# Mutations in a nanobody designed against a GntR-type protein

The target was an HTH gntR-type domain-containing protein from Bacillales: MNQGMLQKAIPYYEQVQQTIKERIFNGVYEPGDRLYEVQIAREFAISRSPVREAIRTLINEGLLIMDDKSQIYVYEPSLKDVYEIYECRVALESTAVALVAQKASEDQILQLEKTLSDSASAIKKGEKEEMACLNAKFHELIIDFSDNMRLKKLVNELKSLTNYYRFLNLEGEDRPNVIYKGHFDIFQAIKERNPEKASQKLKEHTHDDLENLVNLLNHKRER

The starting nanobody, numbered sequentially rather than by an antibody scheme: QVQLQESGGGLVQAGGSLRLSCAASRSISDDYSMNWYRQPPGMQRELVATIVSDRYPNYADSVKGRFTISRDRARNTVYLQMNSLKPEDTGVYYCNAADTYTYRKDLEDYWGQGTQVTVSS

This is the structural model for those sequences.
């Protein structure tokens, strides 16, 4: 029997990393919460080394922050940071979607269509985690199908915070349907092979998402 | 400490325009959003417009397309251009500087004393 059968499937540091990320997304860990390496290691009944590695990875992704005393905190959304992240996303993703409209294969277009169909199904079933996953997948496929490795690298540096904000952006009246409509409009422009329209539809969708997110964060600030 | 002073309010007929100014006693960092609130007669104060980093405006639905917020760093002043005014826009308008961190409430907000805007039919 392979010694690492369970360990080879998913390493401990990846399991810890995923669990911390899930807790941040579902609010078990709140913005600004202090995390303690020793307590986490104790909870998982593992050594501190894989916990330290998971924390380091999450710091690099921006979901955890280390202060000058090496204390670890959960990332705190700010209006300034949200605006700046979304400005970068518009520049990178509008470029990607224009490339996809120009050169995506029929198979790649079918994969985008499948993702939209799956999103509509998840909305009908009310499955929030699946909706968030499919929302992210639609954008990830666009980045992948653009076939620009430098663009993909730059987008990946913002990926964890972008997905965090995409998950928050599901809150609000009729938000899953609004997001779906935005993705559908982008997809239609891709199918029409119209790069300028695809870019414009992505910009509109991203600005709509930003406006909703800013309103949600302003509401929490007022409280 | 920062002091905020509003000016530019007054009486105007429906369809008219006013420009409100909010002068700050010193420079305010980008860690603060600059905001305009209004308090209609007999009602609660409501957010009208926000600007973050001099370049990211946001507006209440009731004023979109009619109001424009802007910031002049050199003069430490925030403006609210109000066009196509309606009687419903009547109220006291307040300038506010508030922390952009939504979950950290350890920074003190700054408020002006307000300026009256009255829109007659």
């Amino acid at each position: 029997m392979n010694q690492g059968m369970l360990q080879k499937a998913i390493p401990y540091y990846e399991q810890v990393q995923q669990t911390i990320k899930e807790r941040i997304f579902n609010g078990v860990y709140e913005p600004g919460d202090r995390l303690y390496e020793v307590q986490i290691a104790r909870e998982f009944a593992i050594s501190r080394s894989p916990v330290r590695e998971a924390i380091r990875t999450l710091i690099n992704e921006g979901l955890l922050i280390m202060d000058d005393k090496s204390q670890i905190y959960v990332y705190e959304p700010s209006l300034k940071d949200v605006y700046e992240i979304y400005e970068c996303r518009v520049a990178l993703e509008s470029t990607a979607v224009a490339l996809v409209a120009q050169k995506a294969s029929e198979d790649q277009i079918l994969q985008l269509e499948k993702t939209l169909s799956d999103s509509a199904s998840a909305i009908k079933k009310g499955e929030k985690e699946e909706m968030a996953c499919l929302n992210a997948k639609f954008h990830e496929l666009i980045i992948d199908f653009s076939d620009n490795m430098r663009l993909k690298k730059l987008v990946n540096e913002l990926k964890s915070l972008t997905n965090y904000y995409r998950f928050l952006n599901l809150e609000g009246e009729d938000r899953p349907n609004v997001i779906y409509k935005g993705h559908f409009d982008i997809f239609q422009a891709i199918k029409e092979r119209n790069p300028e329209k695809a870019s414009q539809k992505l910009k509109e969708h991203t600005h709509d998402d930003l406006e909703n997110l800013v309103n949600l964060l302003n509401h929490k600030r007022e409280r | 400490q920062v002091q905020l002073q509003e000016s530019g309010g007054g009486l105007v007929q429906a369809g008219g325009s006013l420009r409100l100014s909010c002068a700050a006693s010193r420079s305010i960092s980008d860690d603060y959003s600059m905001n305009w609130y209004r308090q209609p007669p007999g009602m609660q104060r409501e957010l009208v417009a926000t600007i973050v980093s001099d370049r990211y405006p946001n507006y209440a639905d009731s004023v979109k397309g009619r109001f424009t917020i802007s910031r002049d760093r050199a003069r430490n002043t925030v403006y609210l251009q109000m066009n196509s005014l309606k009687p419903e826009d009547t109220g006291v308008y307040y300038c506010n500087a508030a922390d952009t961190y939504t979950y950290r409430k350890d920074l003190e907000d700054y408020w002006g004393q307000g300026t009256q805007v009255t829109v007659s039919s």

All structures were computed, and each change in binding reflects how a prediction model judged that mutant's interface, not a measurement.

1. Leu107Asp, in CDR3, strengthened the modelled interaction and became the baseline. Neither side chain made steady contact with the target. Nearby, binder Thr102 gained contact with target Leu79, while binder Tyr103 lost its hydrogen bond to target Lys220. These shifts did not clearly explain the gain.

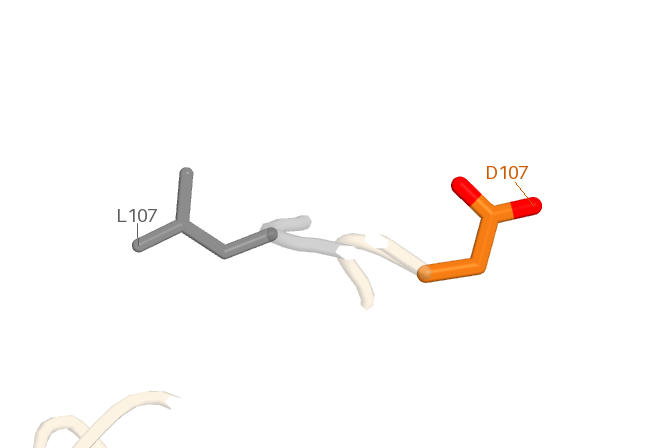
Leu107Asp, with the old binder overlaid on the new pose, the old side chain gray and the new one orange; target residues, blue in close-ups, are too distant to appear. In every panel, a dashed line is a polar contact in that particular model; the description keeps to bonds found in a majority of the models.

2. Thr102Val, also in CDR3, was predicted to be beneficial and was carried forward. Valine kept threonine's contacts with target Leu79, Leu217 and Arg221, and made a backbone hydrogen bond to target Pro77 that was also seen in the starting design. Exchanging a hydroxyl for a methyl probably suited the neighbouring leucines without demanding more room.

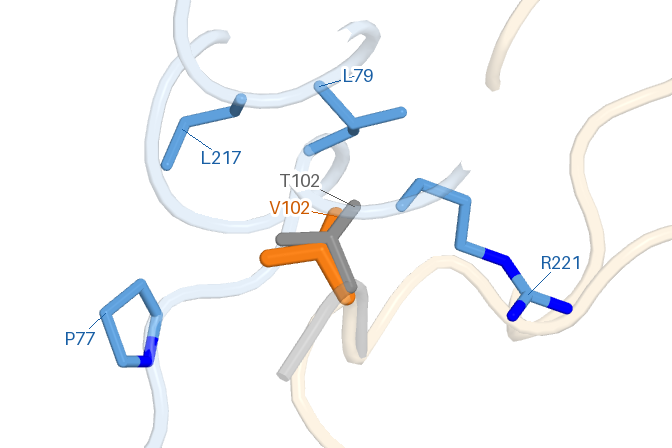
Thr102Val among target Pro77, Leu79, Leu217 and Arg221.

3. Tyr103Phe was predicted to be neutral, so the baseline stood. Either ring at this CDR3 position lay against target Pro31, Pro77 and Lys220, suggesting that the hydroxyl contributed little.

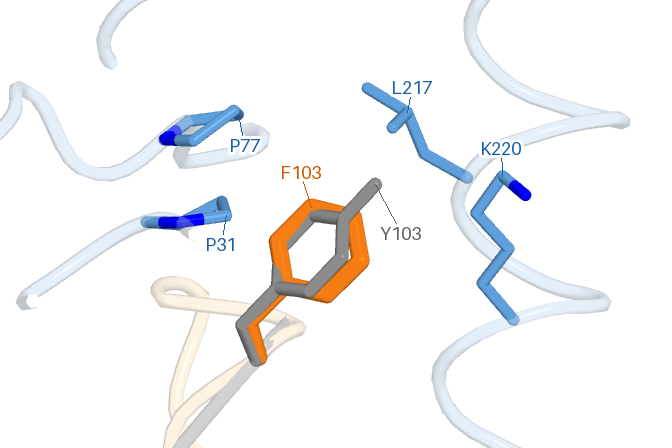
Tyr103Phe with target Pro31, Pro77, Leu217 and Lys220.

4. With Ser53Asp/Tyr101Ala, the modelled interaction became much weaker, and neither mutation was kept. In CDR2, Ser53 had grazed target Lys80, whereas aspartate found no steady partner. In CDR3, Tyr101 had rested against target Glu76 and Ser78, but alanine only brushed Pro77 and Ser78. Losing the ring seemed the likelier cause, although the mutations were never tested separately.

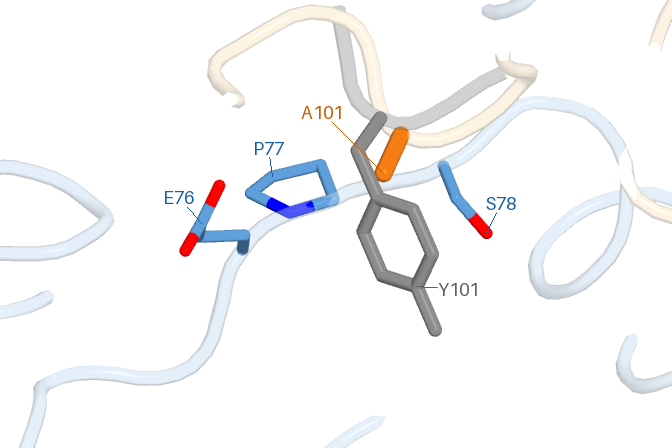
Tyr101Ala beside target Glu76, Pro77 and Ser78.

5. Val52Asp, in CDR2, was predicted to be strongly deleterious and was dropped. Valine had nestled against target Leu79, Lys80 and Tyr83, and the mutant could not be placed reliably on the target. Burying a carboxylate against leucine and an aromatic ring would plausibly cost more than the nearby lysine could repay.

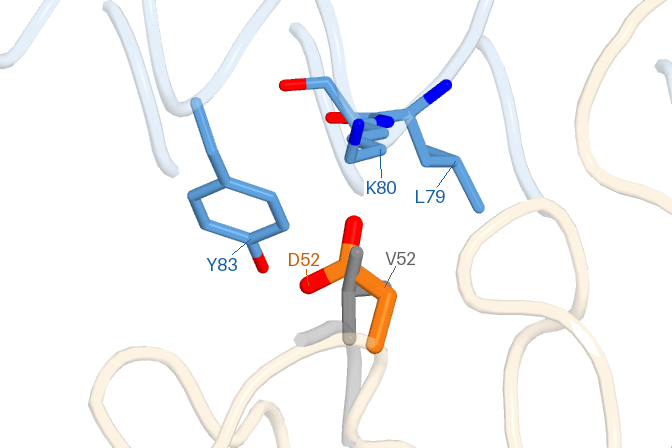
Val52Asp overlaid on the earlier design's pose, with target Leu79, Lys80 and Tyr83.

6. Asn58Asp weakened the modelled interaction, so CDR2 kept its asparagine. The amide side chain had touched target Val214 and hydrogen-bonded to Asn215. Aspartate lost both contacts and put a negative charge near target Glu211, where repulsion was likely. Binder framework residue Leu47 also lost contact with target Asn218.

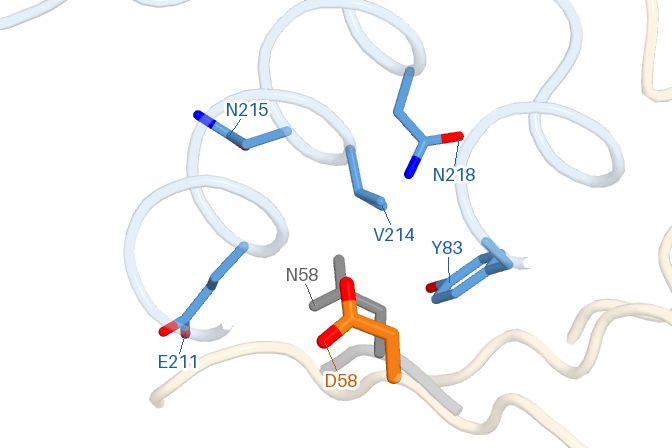
Asn58Asp with target Tyr83, Glu211, Val214, Asn215 and Asn218.

7. The CDR1 mutant Asp30Tyr/Asp31Pro gave a far weaker modelled interaction and was discarded. Binder Asp30 had leaned against target Lys80, which Asp31 just reached, and the mutant had no dependable binding orientation. Removing acidic groups beside a lysine may have hurt, as may constraining the loop with proline, but the effects could not be separated.

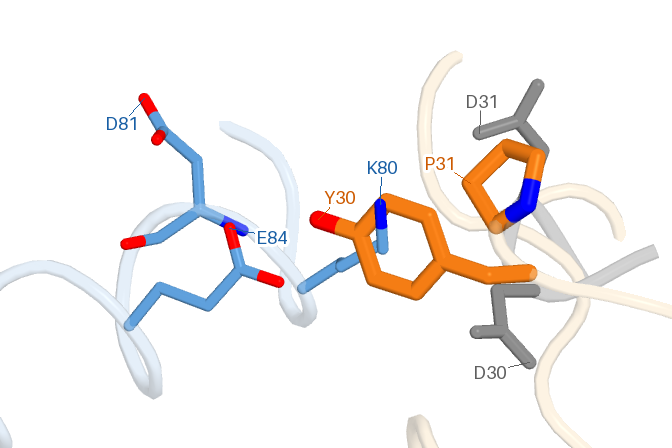
Asp30Tyr/Asp31Pro overlaid on the earlier design's pose, with target Lys80, Asp81 and Glu84.

8. Tyr56Trp/Asp109Asn was predicted to be beneficial, and both mutations entered the baseline. In CDR2, tryptophan kept the contact with target Tyr83 but traded Glu87, hydrogen bond included, for contact with Glu84. In CDR3, Asn109 gave up aspartate's salt bridge to target Arg221, which gained a hydrogen bond with binder Ser33. Binder Val102 lost target Leu79 and settled against Pro77 and Lys220. This mutant alone could not show which mutation helped.

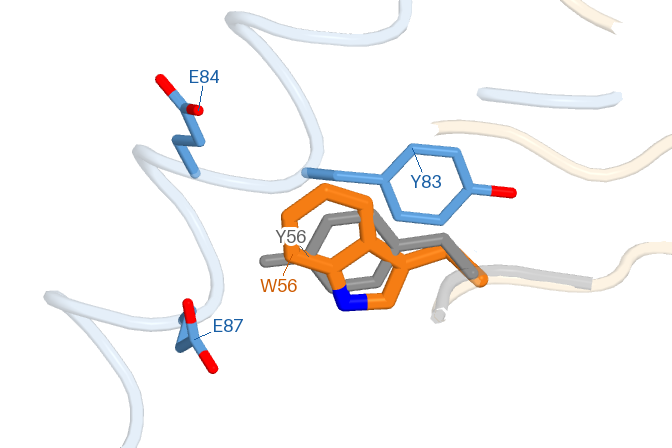
Tyr56Trp beside target Tyr83, Glu84 and Glu87.

9. Val102Tyr made the modelled interaction much weaker, and valine stayed. Tyrosine hydrogen-bonded to target Asn218 and Arg221 and reached Leu79, but lost the backbone hydrogen bond to Pro77 and the packing against Pro77, Ser78 and Lys220. The ring was probably too large to let the loop sit as before, whatever new bonds it offered.

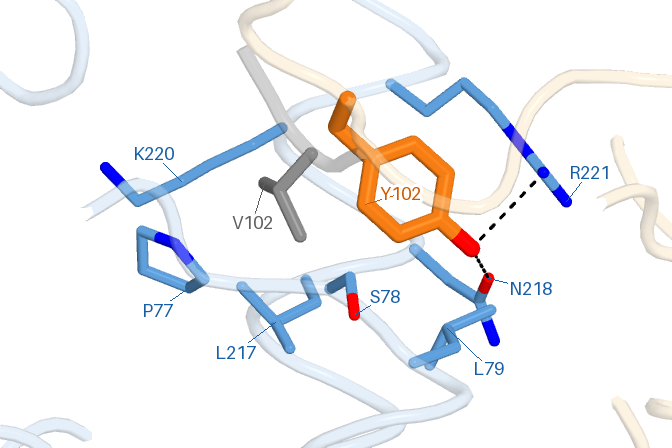
Val102Tyr among target Pro77, Ser78, Leu79, Leu217, Asn218, Lys220 and Arg221.

10. Tyr103Phe, repeated on the current baseline, left the modelled interaction essentially unchanged and was not adopted. Contacts with target Pro31, Pro77 and Lys220 again survived removal of the hydroxyl.

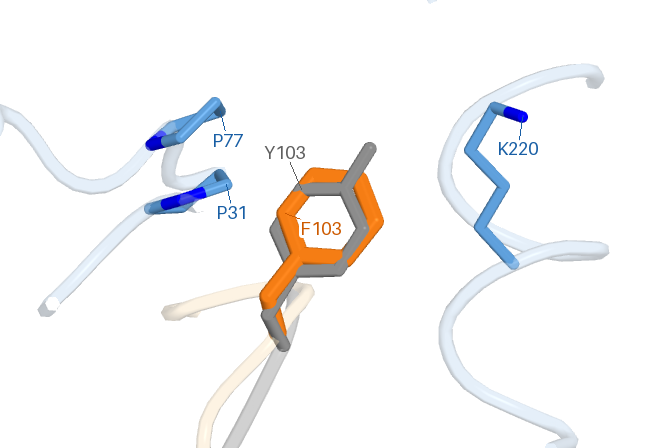
Tyr103Phe with target Pro31, Pro77 and Lys220.

11. The reversion Trp56Tyr was predicted to be neutral, and the baseline retained tryptophan. Tyrosine kept target Tyr83 and recovered its hydrogen bond to Glu87, while binder Tyr37 gained one to target Glu222. Since either ring served with Asn109 present, the gain in mutant 8 probably came from Asp109Asn, despite the lost salt bridge.

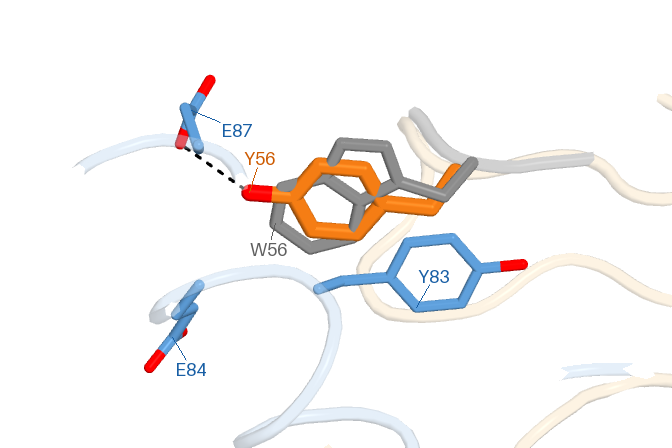
Trp56Tyr beside target Tyr83, Glu84 and Glu87.

12. Asn58Gly was predicted to be deleterious and was set aside. Glycine lost the contacts with target Val214 and Asn215, and binder Val102 no longer packed against target Pro77. Because an uncharged replacement also fared worse, the asparagine's own contacts probably mattered, beyond any repulsion introduced by aspartate.

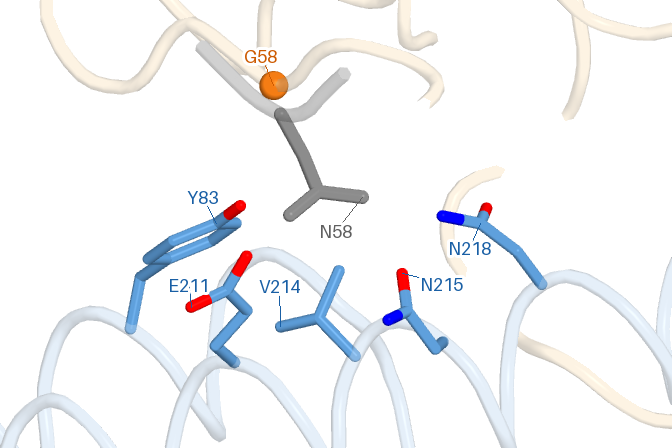
Asn58Gly with target Tyr83, Glu211, Val214, Asn215 and Asn218.

13. In Tyr103Lys/Asn109Phe, the modelled interaction got weaker, leaving the baseline unchanged. Lysine only skimmed target Glu30, Pro31 and Glu76, in place of the ring's fuller packing, and Phe109 had no steady target partner. Binder Arg104 lost its salt bridge to target Glu76, although hydrogen bonds appeared from binder Asn58 to target Asn218 and from the binder's Tyr101 backbone to target Arg221. Losing the ring at 103 was a plausible cause, but Phe109 could not be excluded.

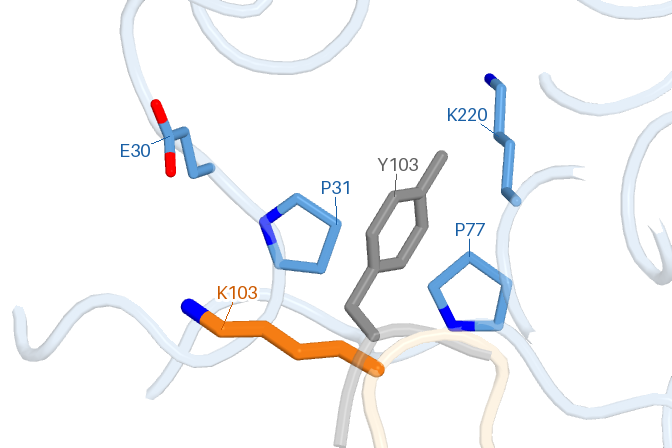
Tyr103Lys with target Glu30, Pro31, Pro77 and Lys220.

14. Thr100Leu, in CDR3, was predicted to be deleterious and was not retained. The backbone hydrogen bond to target Leu79 survived, but the side chain's contact moved from Leu79 to Lys80. Binder Val102 in turn exchanged packing against target Pro77 for Leu79, suggesting that the longer side chain at 100 had nudged the loop.

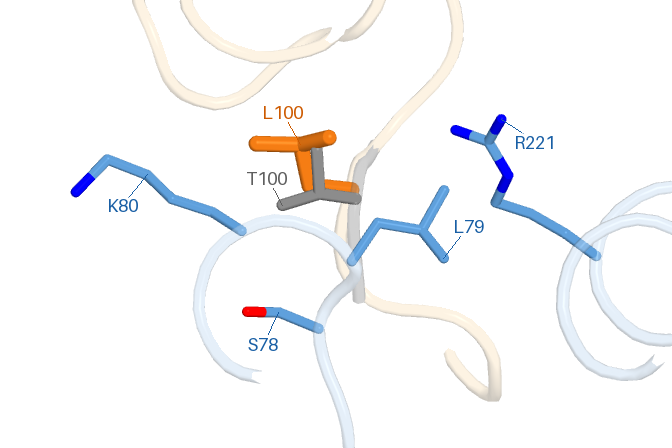
Thr100Leu with target Ser78, Leu79, Lys80 and Arg221.

The best design was mutant 8, carrying Tyr56Trp/Thr102Val/Leu107Asp/Asp109Asn. Its modelled interaction was far stronger than the starting nanobody's, and its interface was predicted with moderate confidence.

Its sequence: QVQLQESGGGLVQAGGSLRLSCAASRSISDDYSMNWYRQPPGMQRELVATIVSDRWPNYADSVKGRFTISRDRARNTVYLQMNSLKPEDTGVYYCNAADTYVYRKDDENYWGQGTQVTVSS

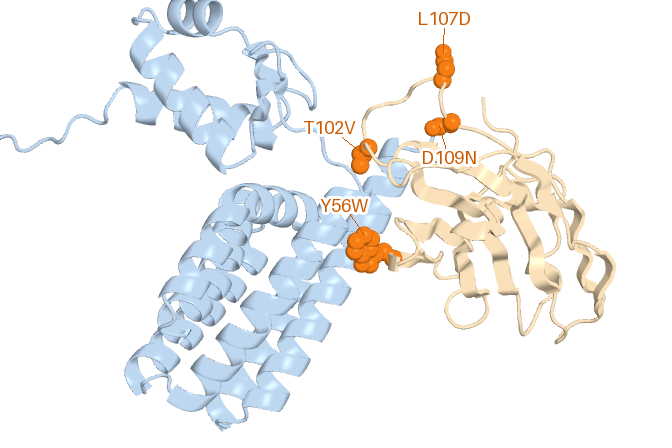
The final complex, with the target pale blue, the binder pale orange and the side chains that differ from the start as orange spheres.

The predictions favored a CDR3 lying along target residues 76 to 79, with backbone hydrogen bonds from binder positions 100 and 102. Compact side chains suited both: threonine at 100 against target Leu79, and valine at 102 between that stretch and the helix bearing Leu217 and Arg221. Binder position 103 accepted either tyrosine or phenylalanine against the target's prolines, and Tyr101 appeared worth keeping. Binder Asp107, and probably Asn109, helped without steady target contact.

In CDR2, the predictions favored hydrophobic Val52, tyrosine or tryptophan at 56 against target Tyr83, and the neutral amide of Asn58 beside target Val214 and Asn215. Binder Arg55, Lys64 and Arg104 formed salt bridges with target Glu87, Glu211 and Glu76, respectively, though none was mutated. The changes to avoid were aspartate at 52, aspartate or glycine at 58, added bulk at 100 or 102 and, on the weaker evidence of double mutants, removing the rings at 101 and 103 or replacing Asp30 and Asp31.